# Recognition of an SCP2 domain by a nanobody

The target was an SCP2 domain-containing protein from an Actinomycetes bacterium. Its binding site was mostly helical and brought together residues from near both ends of the chain. The binder was a nanobody of 112 residues.

Target sequence: MKLLSDEWLAFVSEQAAALPRSEGASLVMQHVVSGSPSGKVQCWVELRDGELVDLAVGKRADATCTITWTYEDALAALRGADLDVAFMRGRLKLDGDYRSFMYDLRPVFASPEGQALLAAVRSVTED

Starting nanobody: EVQLVESGGGLVQAGGSLRLSCVASGIDFNSPMNAWYRQPPGNERDWVATIFRKSTYEADSVKGRFTVSRDNAKNTLYLQMNSLEPEDTATYYCWDGKRKIWGQGTLVTVSS

The predicted pose of the binder on its target:
Amino acid sequence: MKLLSDEWLAFVSEQAAALPRSEGASLVMQHVVSGSPSGKVQCWVELRDGELVDLAVGKRADATCTITWTYEDALAALRGADLDVAFMRGRLKLDGDYRSFMYDLRPVFASPEGQALLAAVRSVTED
Amino acid sequence: EVQLVESGGGLVQAGGSLRLSCVASGIDFNSPMNAWYRQPPGNERDWVATIFRKSTYEADSVKGRFTVSRDNAKNTLYLQMNSLEPEDTATYYCWDGKRKIWGQGTLVTVSS
């Protein structure tokens, strides 16, 4: 399935239910992704203590941070590209409380369960 | 009340096959997503395979060897494991995405 497609978002939403609770990983993040097969895509993700509350295509007015990147860079990140390196090289733009995105989510994705989620999502995502 | 029960684990020699079953009780398996995970001895739980709607997806380490399937009439999720290797030794867990529940696991031991 294509990254950020409706099917892909549904898969991520269902698969993320396997994540355990991770205290402190709470945020609403807005993603702005350019250069997708459908052009510019906006979607948002809400996490509460590591658990997915909801995600959807569109704009979320109460988002605490905004992440702007290209479709290609989002794919690279999914495949293991270092986000710190990508940020330092200007591959992604962070607005608002970017520390929530860069640091509070780090324990979630570094965990065995987070790595299992990334492996599943990576496996279903088209290049 | 709602439970997932795995069965079919056991001892098998390398190159052998096993079919794991996961039976749901108290509910029907009409979830959009079901999955198999495994936990090797002394290691973390890893993703193995997912059935999502009508499509199946496998981890790279088992692709071509393991097949996940679901039989709604028997309310059962299956994992067909072929060409087993010692590295496949683990406790295998069934997972239901709709209800966010795990089974208790079934042990598979692959000897050389």

One side of the target's site presented Phe11, Glu14 and Gln15 among several alanines, while the other ran from Pro112 to Val124. Residues are numbered sequentially along each chain, without an antibody numbering scheme.

All structures and effects described here were predicted by computation, and none was measured. Each candidate carried mutations in the nanobody and was compared with the template, the best design up to that point.

## CDR1 and CDR2 against the helices

The first candidate combined methionine 33 to arginine in CDR1 with phenylalanine 52 to aspartate in CDR2. Met33 had rested against the target's Phe11, Glu14 and Gln15, and Phe52 against Ala10, Phe11 and Glu14. Together the mutations were predicted to disfavor binding strongly. No reliable pose emerged. Placing charges against a partly nonpolar surface was probably costly, although neither mutation could be blamed individually.

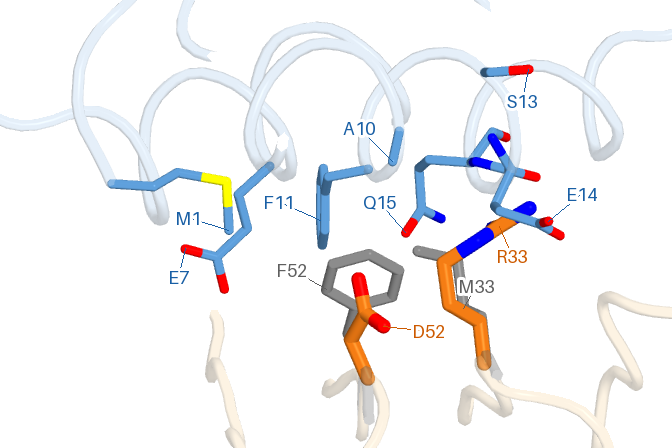
Methionine 33 to arginine and phenylalanine 52 to aspartate, laid onto the earlier pose, with old side chains gray, new ones orange, and target residues including Phe11, Glu14 and Gln15 blue. These views use one predicted model apiece and draw its polar contacts as dashes; the text goes by what most predictions agree on, which may be fewer bonds.

Next, aspartate 28 to threonine in CDR1 was paired with glutamate 58 to serine in CDR2. Asp28 had no lasting contact, while the backbone of Glu58 hydrogen-bonded to the target's Ser123. Predicted affinity turned out higher, and this candidate became the template. Thr28 likewise made no lasting contact, and Ser58 kept the backbone bond. The contacts did not explain the gain, though shedding negative charge may have suited an acidic target.

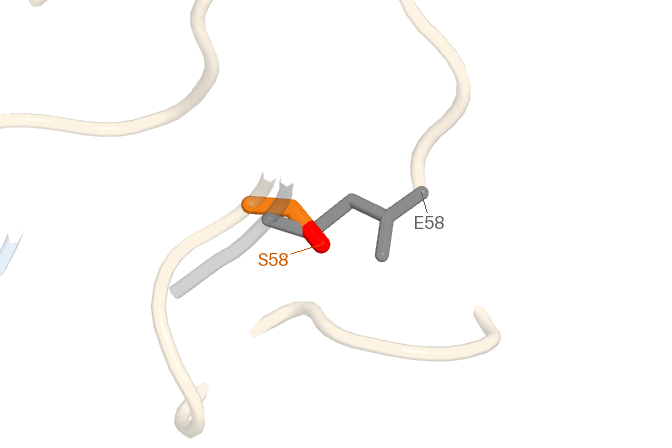
Glutamate 58 to serine, with no target residue near enough to be drawn.

Methionine 33 to serine shortened the side chain that lay across the target's Phe11, Glu14 and Gln15. The modelled complex bound far less tightly than the template. The variant could not be placed with confidence, perhaps because serine was too small and polar to cover the Phe11 ring.

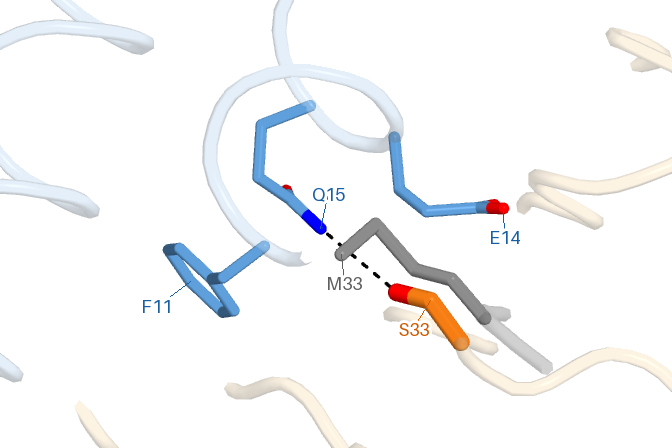
Methionine 33 to serine beside the target's Phe11, Glu14 and Gln15.

Proline 32 to leucine altered the neighboring CDR1 residue, which leaned on the target's Glu14. This variant was predicted to bind less avidly than the template. Leu32 only grazed Glu14, which suggested that the larger side chain sat less snugly in this setting.

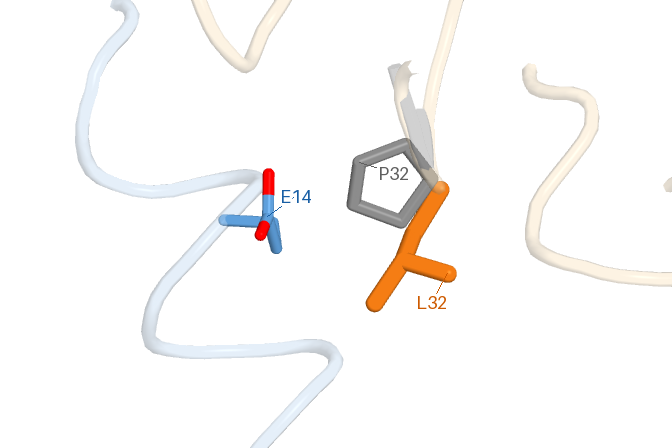
Proline 32 to leucine beside the target's Glu14.

## Around the target's Phe11 and Ser123

Threonine 56 to glycine removed a CDR2 side chain that had no persistent contact with the target. Computed binding improved, and the mutation was carried forward. Gly56 made no persistent contact either, and the adjacent Tyr57 ceased to rest on the target's Phe11. Glycine's backbone freedom may have eased the loop's shape, but the contacts offered no direct explanation.

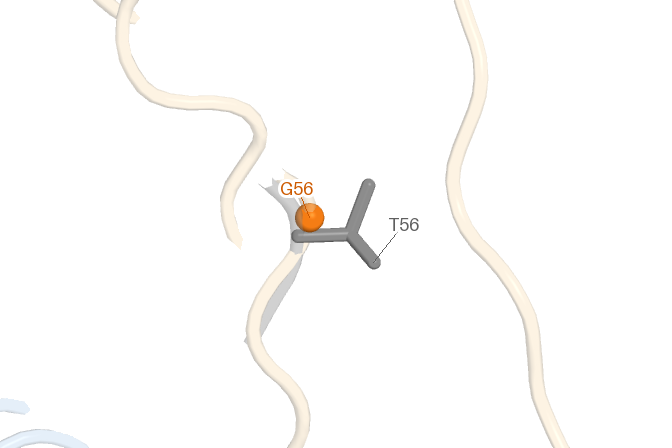
Threonine 56 to glycine, with no target residue close enough to show.

On this template, methionine 33 to serine again replaced the residue covering the target's Phe11, Glu14 and Gln15. The mutation appeared to impair predicted binding severely. This time a pose was obtained, in which Ser33 touched Glu14 and hydrogen-bonded to Gln15 but no longer reached Phe11. The new polar bond was apparently a poor exchange for nonpolar packing.

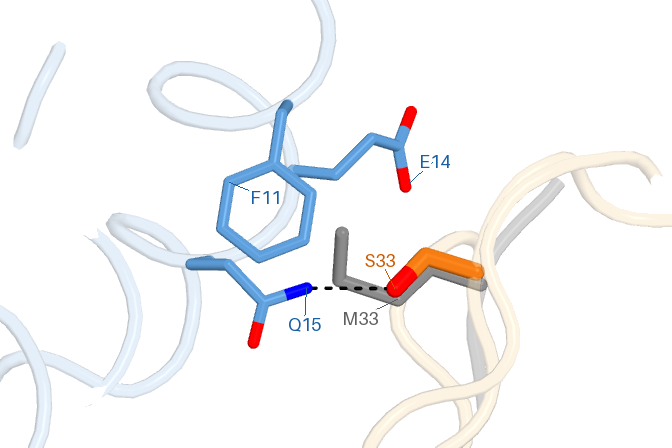
Methionine 33 to serine, shown with Phe11, Glu14 and Gln15 of the target.

Phenylalanine 52 to asparagine put a small amide in place of the ring that met the target's Ala10, Phe11 and Glu14. The change was computed to disfavor binding heavily, and it left no dependable pose. Since this mutation stood alone, it pointed to a need for bulk or hydrophobicity at position 52, neither of which the earlier aspartate had offered.

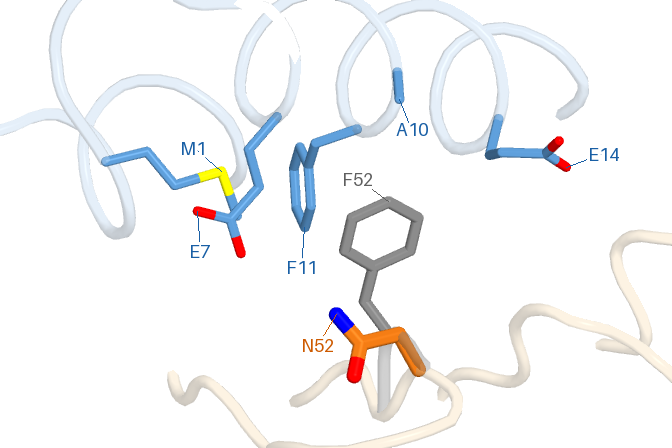
Phenylalanine 52 to asparagine, laid onto the earlier pose near the target's Ala10, Phe11 and Glu14.

Tyrosine 57 to methionine exchanged a CDR2 ring that bridged the target's Met1 and Val124. Predicted affinity came out much lower, and the nanobody's placement became uncertain. Methionine is also hydrophobic, so the broad, rigid shape of tyrosine may have been what mattered.

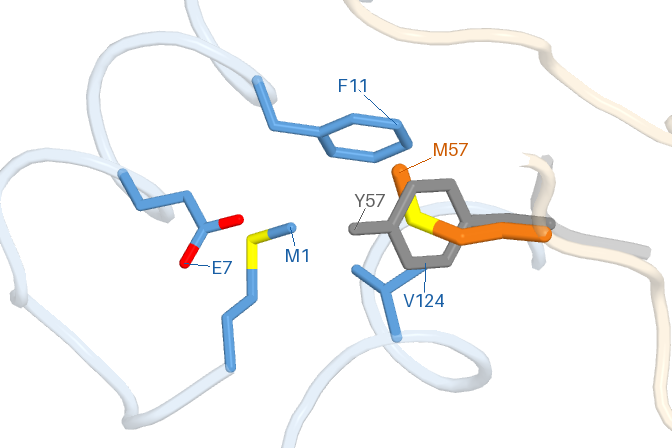
Tyrosine 57 to methionine among the target's Met1, Glu7, Phe11 and Val124.

Serine 58 to asparagine revisited the residue whose backbone bonded to the target's Ser123. The modelled complex bound about as tightly as the template, which was retained. Asn58 made the same bond, as was plausible for a contact that did not use the side chain.

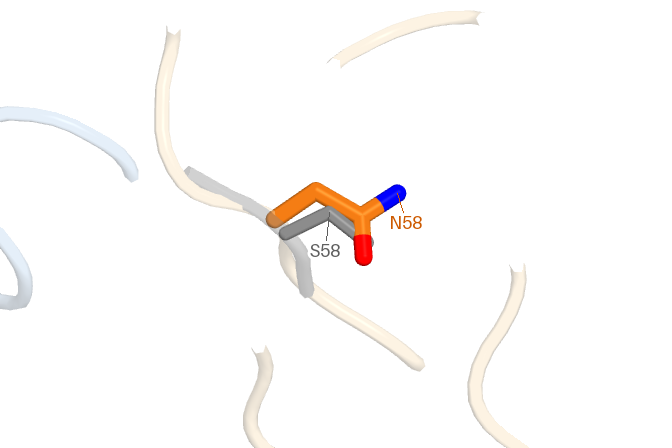
Serine 58 to asparagine, with no target residue within drawing range.

## CDR1 and CDR3 along the target's Glu14 and Gln15

Proline 32 to lysine introduced a positive charge where proline had rested on the target's Glu14. The variant was expected to bind about as well as the template, and proline stayed. Lys32 formed a salt bridge with Glu14. The cost of desolvating the charges and ordering a flexible side chain may have cancelled its benefit.

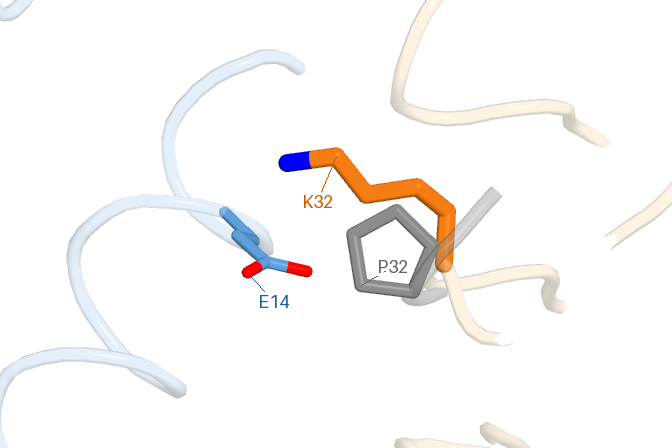
Proline 32 to lysine next to the target's Glu14.

Glycine 97 to alanine added a methyl group in CDR3, where glycine had just brushed the target's Ala17. Predicted binding improved, and this candidate became the template. Ala97 lightly touched both Glu14 and Ala17. It may have filled a little space or steadied the loop, since such faint contacts were hardly a full explanation.

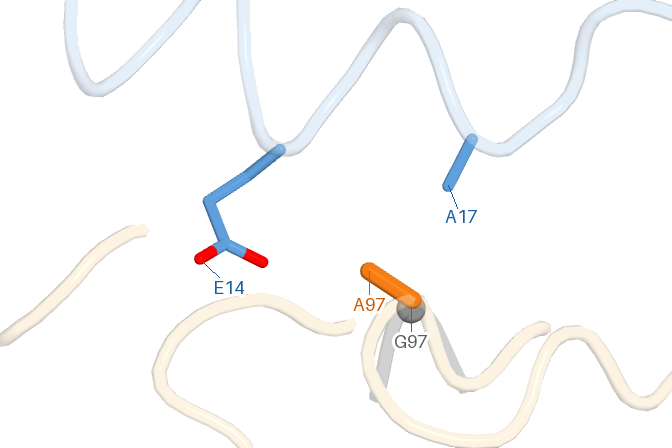
Glycine 97 to alanine near the target's Glu14 and Ala17.

Methionine 33 to serine was then combined with arginine 99 to asparagine in CDR3. Met33 had still covered the target's Phe11, Glu14 and Gln15, whereas Arg99 had no stable partner there. The pair appeared to impair computed binding greatly. Ser33 touched Glu14 and bonded to Gln15 without reaching Phe11, and Asn99 found no stable partner. The nanobody's Tyr37 and Trp95 also lost their hold on Gln15, suggesting a disturbance beyond the mutated sites.

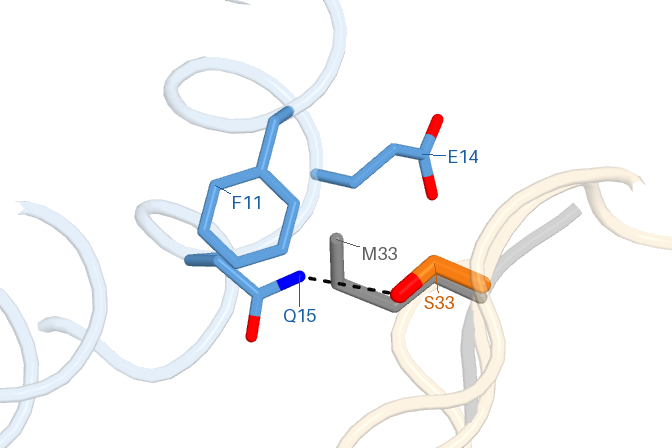
Methionine 33 to serine in the double mutant, with the target's Phe11, Glu14 and Gln15.

Methionine 33 to serine was also made alone on this template, at the same contact with the target's Phe11, Glu14 and Gln15. It was predicted to disfavor binding sharply. Ser33 again met only Glu14 and Gln15. The nanobody's Tyr37 and Trp95 released Gln15, and its Thr50 came away from Phe11. Serine was therefore sufficient for a large predicted loss, and methionine probably helped to seat the residues around it.

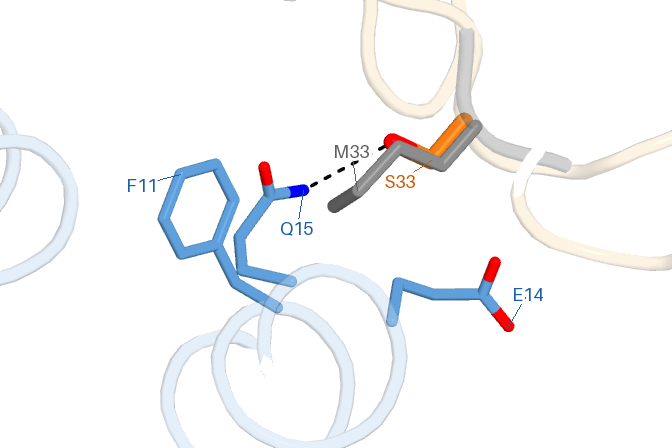
Methionine 33 to serine alone, facing the target's Phe11, Glu14 and Gln15.

Another candidate joined methionine 33 to leucine with alanine 97 to phenylalanine. Met33 had lain on the target's Phe11, Glu14 and Gln15, and Ala97 had skimmed Glu14 and Ala17. Modelled affinity turned out far lower. Phe97 pressed on Glu14, but Leu33 made no sustained contact. Elsewhere the nanobody's Pro32 left Glu14 and its Tyr37 and Trp95 left Gln15, while its Asn34 gained a hydrogen bond to Glu14 and its Thr50 packed against Gln15. Either the branched leucine or the bulky ring could have shifted the interface.

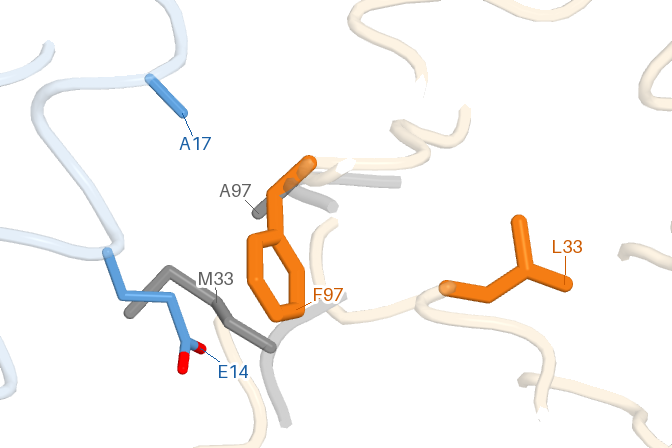
Methionine 33 to leucine and alanine 97 to phenylalanine near the target's Glu14 and Ala17, with the old binder laid onto the new pose.

Proline 32 to leucine was repeated on the current template, where proline still touched the target's Glu14. The complex was predicted to bind about as tightly as the template, and the mutation was not adopted. Leu32 now packed against Glu14, which may explain why the earlier penalty disappeared. The mutation's effect seemed to depend on the surrounding sequence.

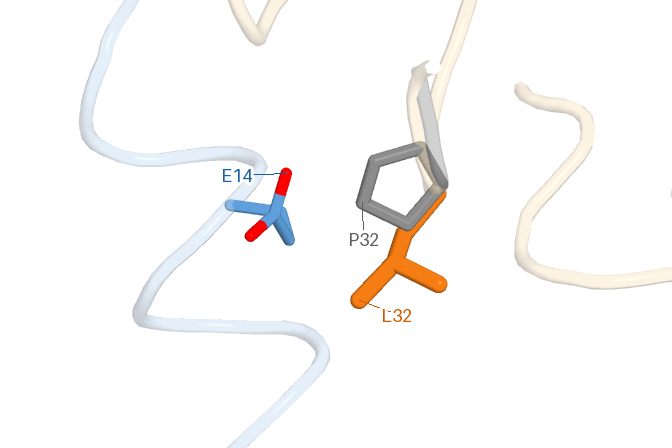
Proline 32 to leucine, shown with Glu14 of the target.

Methionine 33 to serine was next paired with serine 58 to tyrosine in CDR2. Met33 had contacted the target's Phe11, Glu14 and Gln15, and the Ser58 backbone had bonded to Ser123. This variant was expected to bind far less avidly than the template. Tyr58 preserved the backbone bond. Ser33 touched Glu14 and bonded to Gln15 but missed Phe11, and the nanobody's Tyr37 and Trp95 again parted from Gln15. The resemblance to the single mutant implicated position 33 and left the effect of tyrosine unresolved.

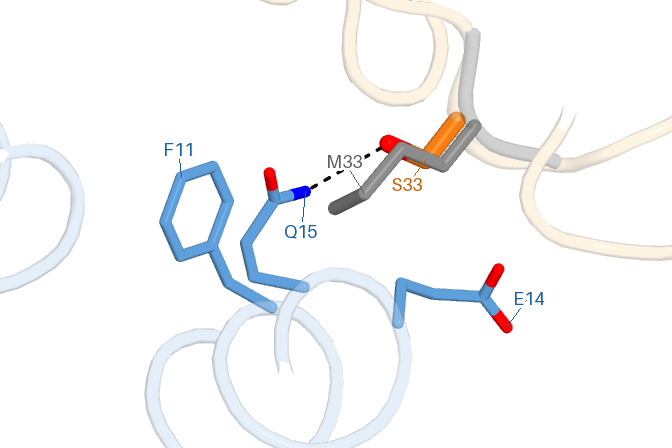
Methionine 33 to serine against the target's Phe11, Glu14 and Gln15.

## The interface as a whole

The best design carried aspartate 28 to threonine, threonine 56 to glycine, glutamate 58 to serine and glycine 97 to alanine.

Final nanobody: EVQLVESGGGLVQAGGSLRLSCVASGITFNSPMNAWYRQPPGNERDWVATIFRKSGYSADSVKGRFTVSRDNAKNTLYLQMNSLEPEDTATYYCWDAKRKIWGQGTLVTVSS

Its predicted binding was far better than that of the starting design, and its interface was modelled with confidence. All the retained mutations lay at positions with little or no side-chain contact.

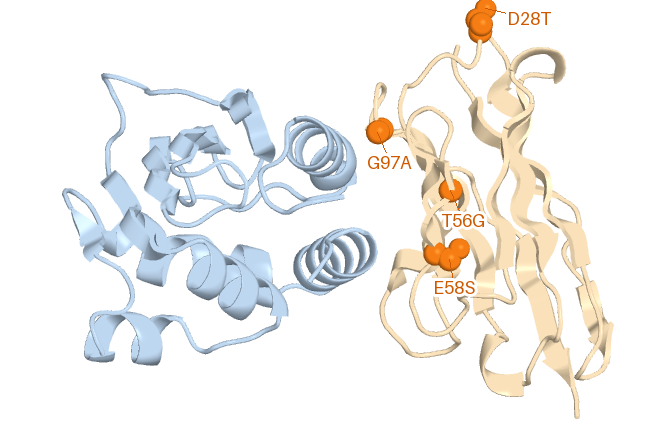
The whole final complex, with the target pale blue, the nanobody pale orange, and side chains that differ from the start as orange spheres.

The predictions favored a nanobody with well-fitted nonpolar side chains around the target's Phe11. Methionine at 33 covered Phe11, Glu14 and Gln15, phenylalanine at 52 ended against Met1, Ala10 and Phe11, and tyrosine at 57 spanned Met1 and Val124.

Nanobody residues that were never varied completed the interface. Tyr37 and Thr50 hydrogen-bonded to the target's Gln15, and Lys63 to Ser123. Trp47 covered Ala116, Ala119, Ala120 and Ser123, while Trp95 covered Gln15, Ala17 and Ala18. Glu44 rested on Pro112, and Lys100 on Ala17.

At the margins, the predictions favored glycine at 56, alanine at 97, and threonine at 28 together with serine at 58. Position 58 also accepted asparagine, and nothing tried at 32 surpassed proline. They argued against small polar residues at 33 or 52, against methionine at 57, and against leucine at 33 combined with phenylalanine at 97. Above all, they favored preserving the packing on the target's Phe11 made by Met33 over trading it for a hydrogen bond.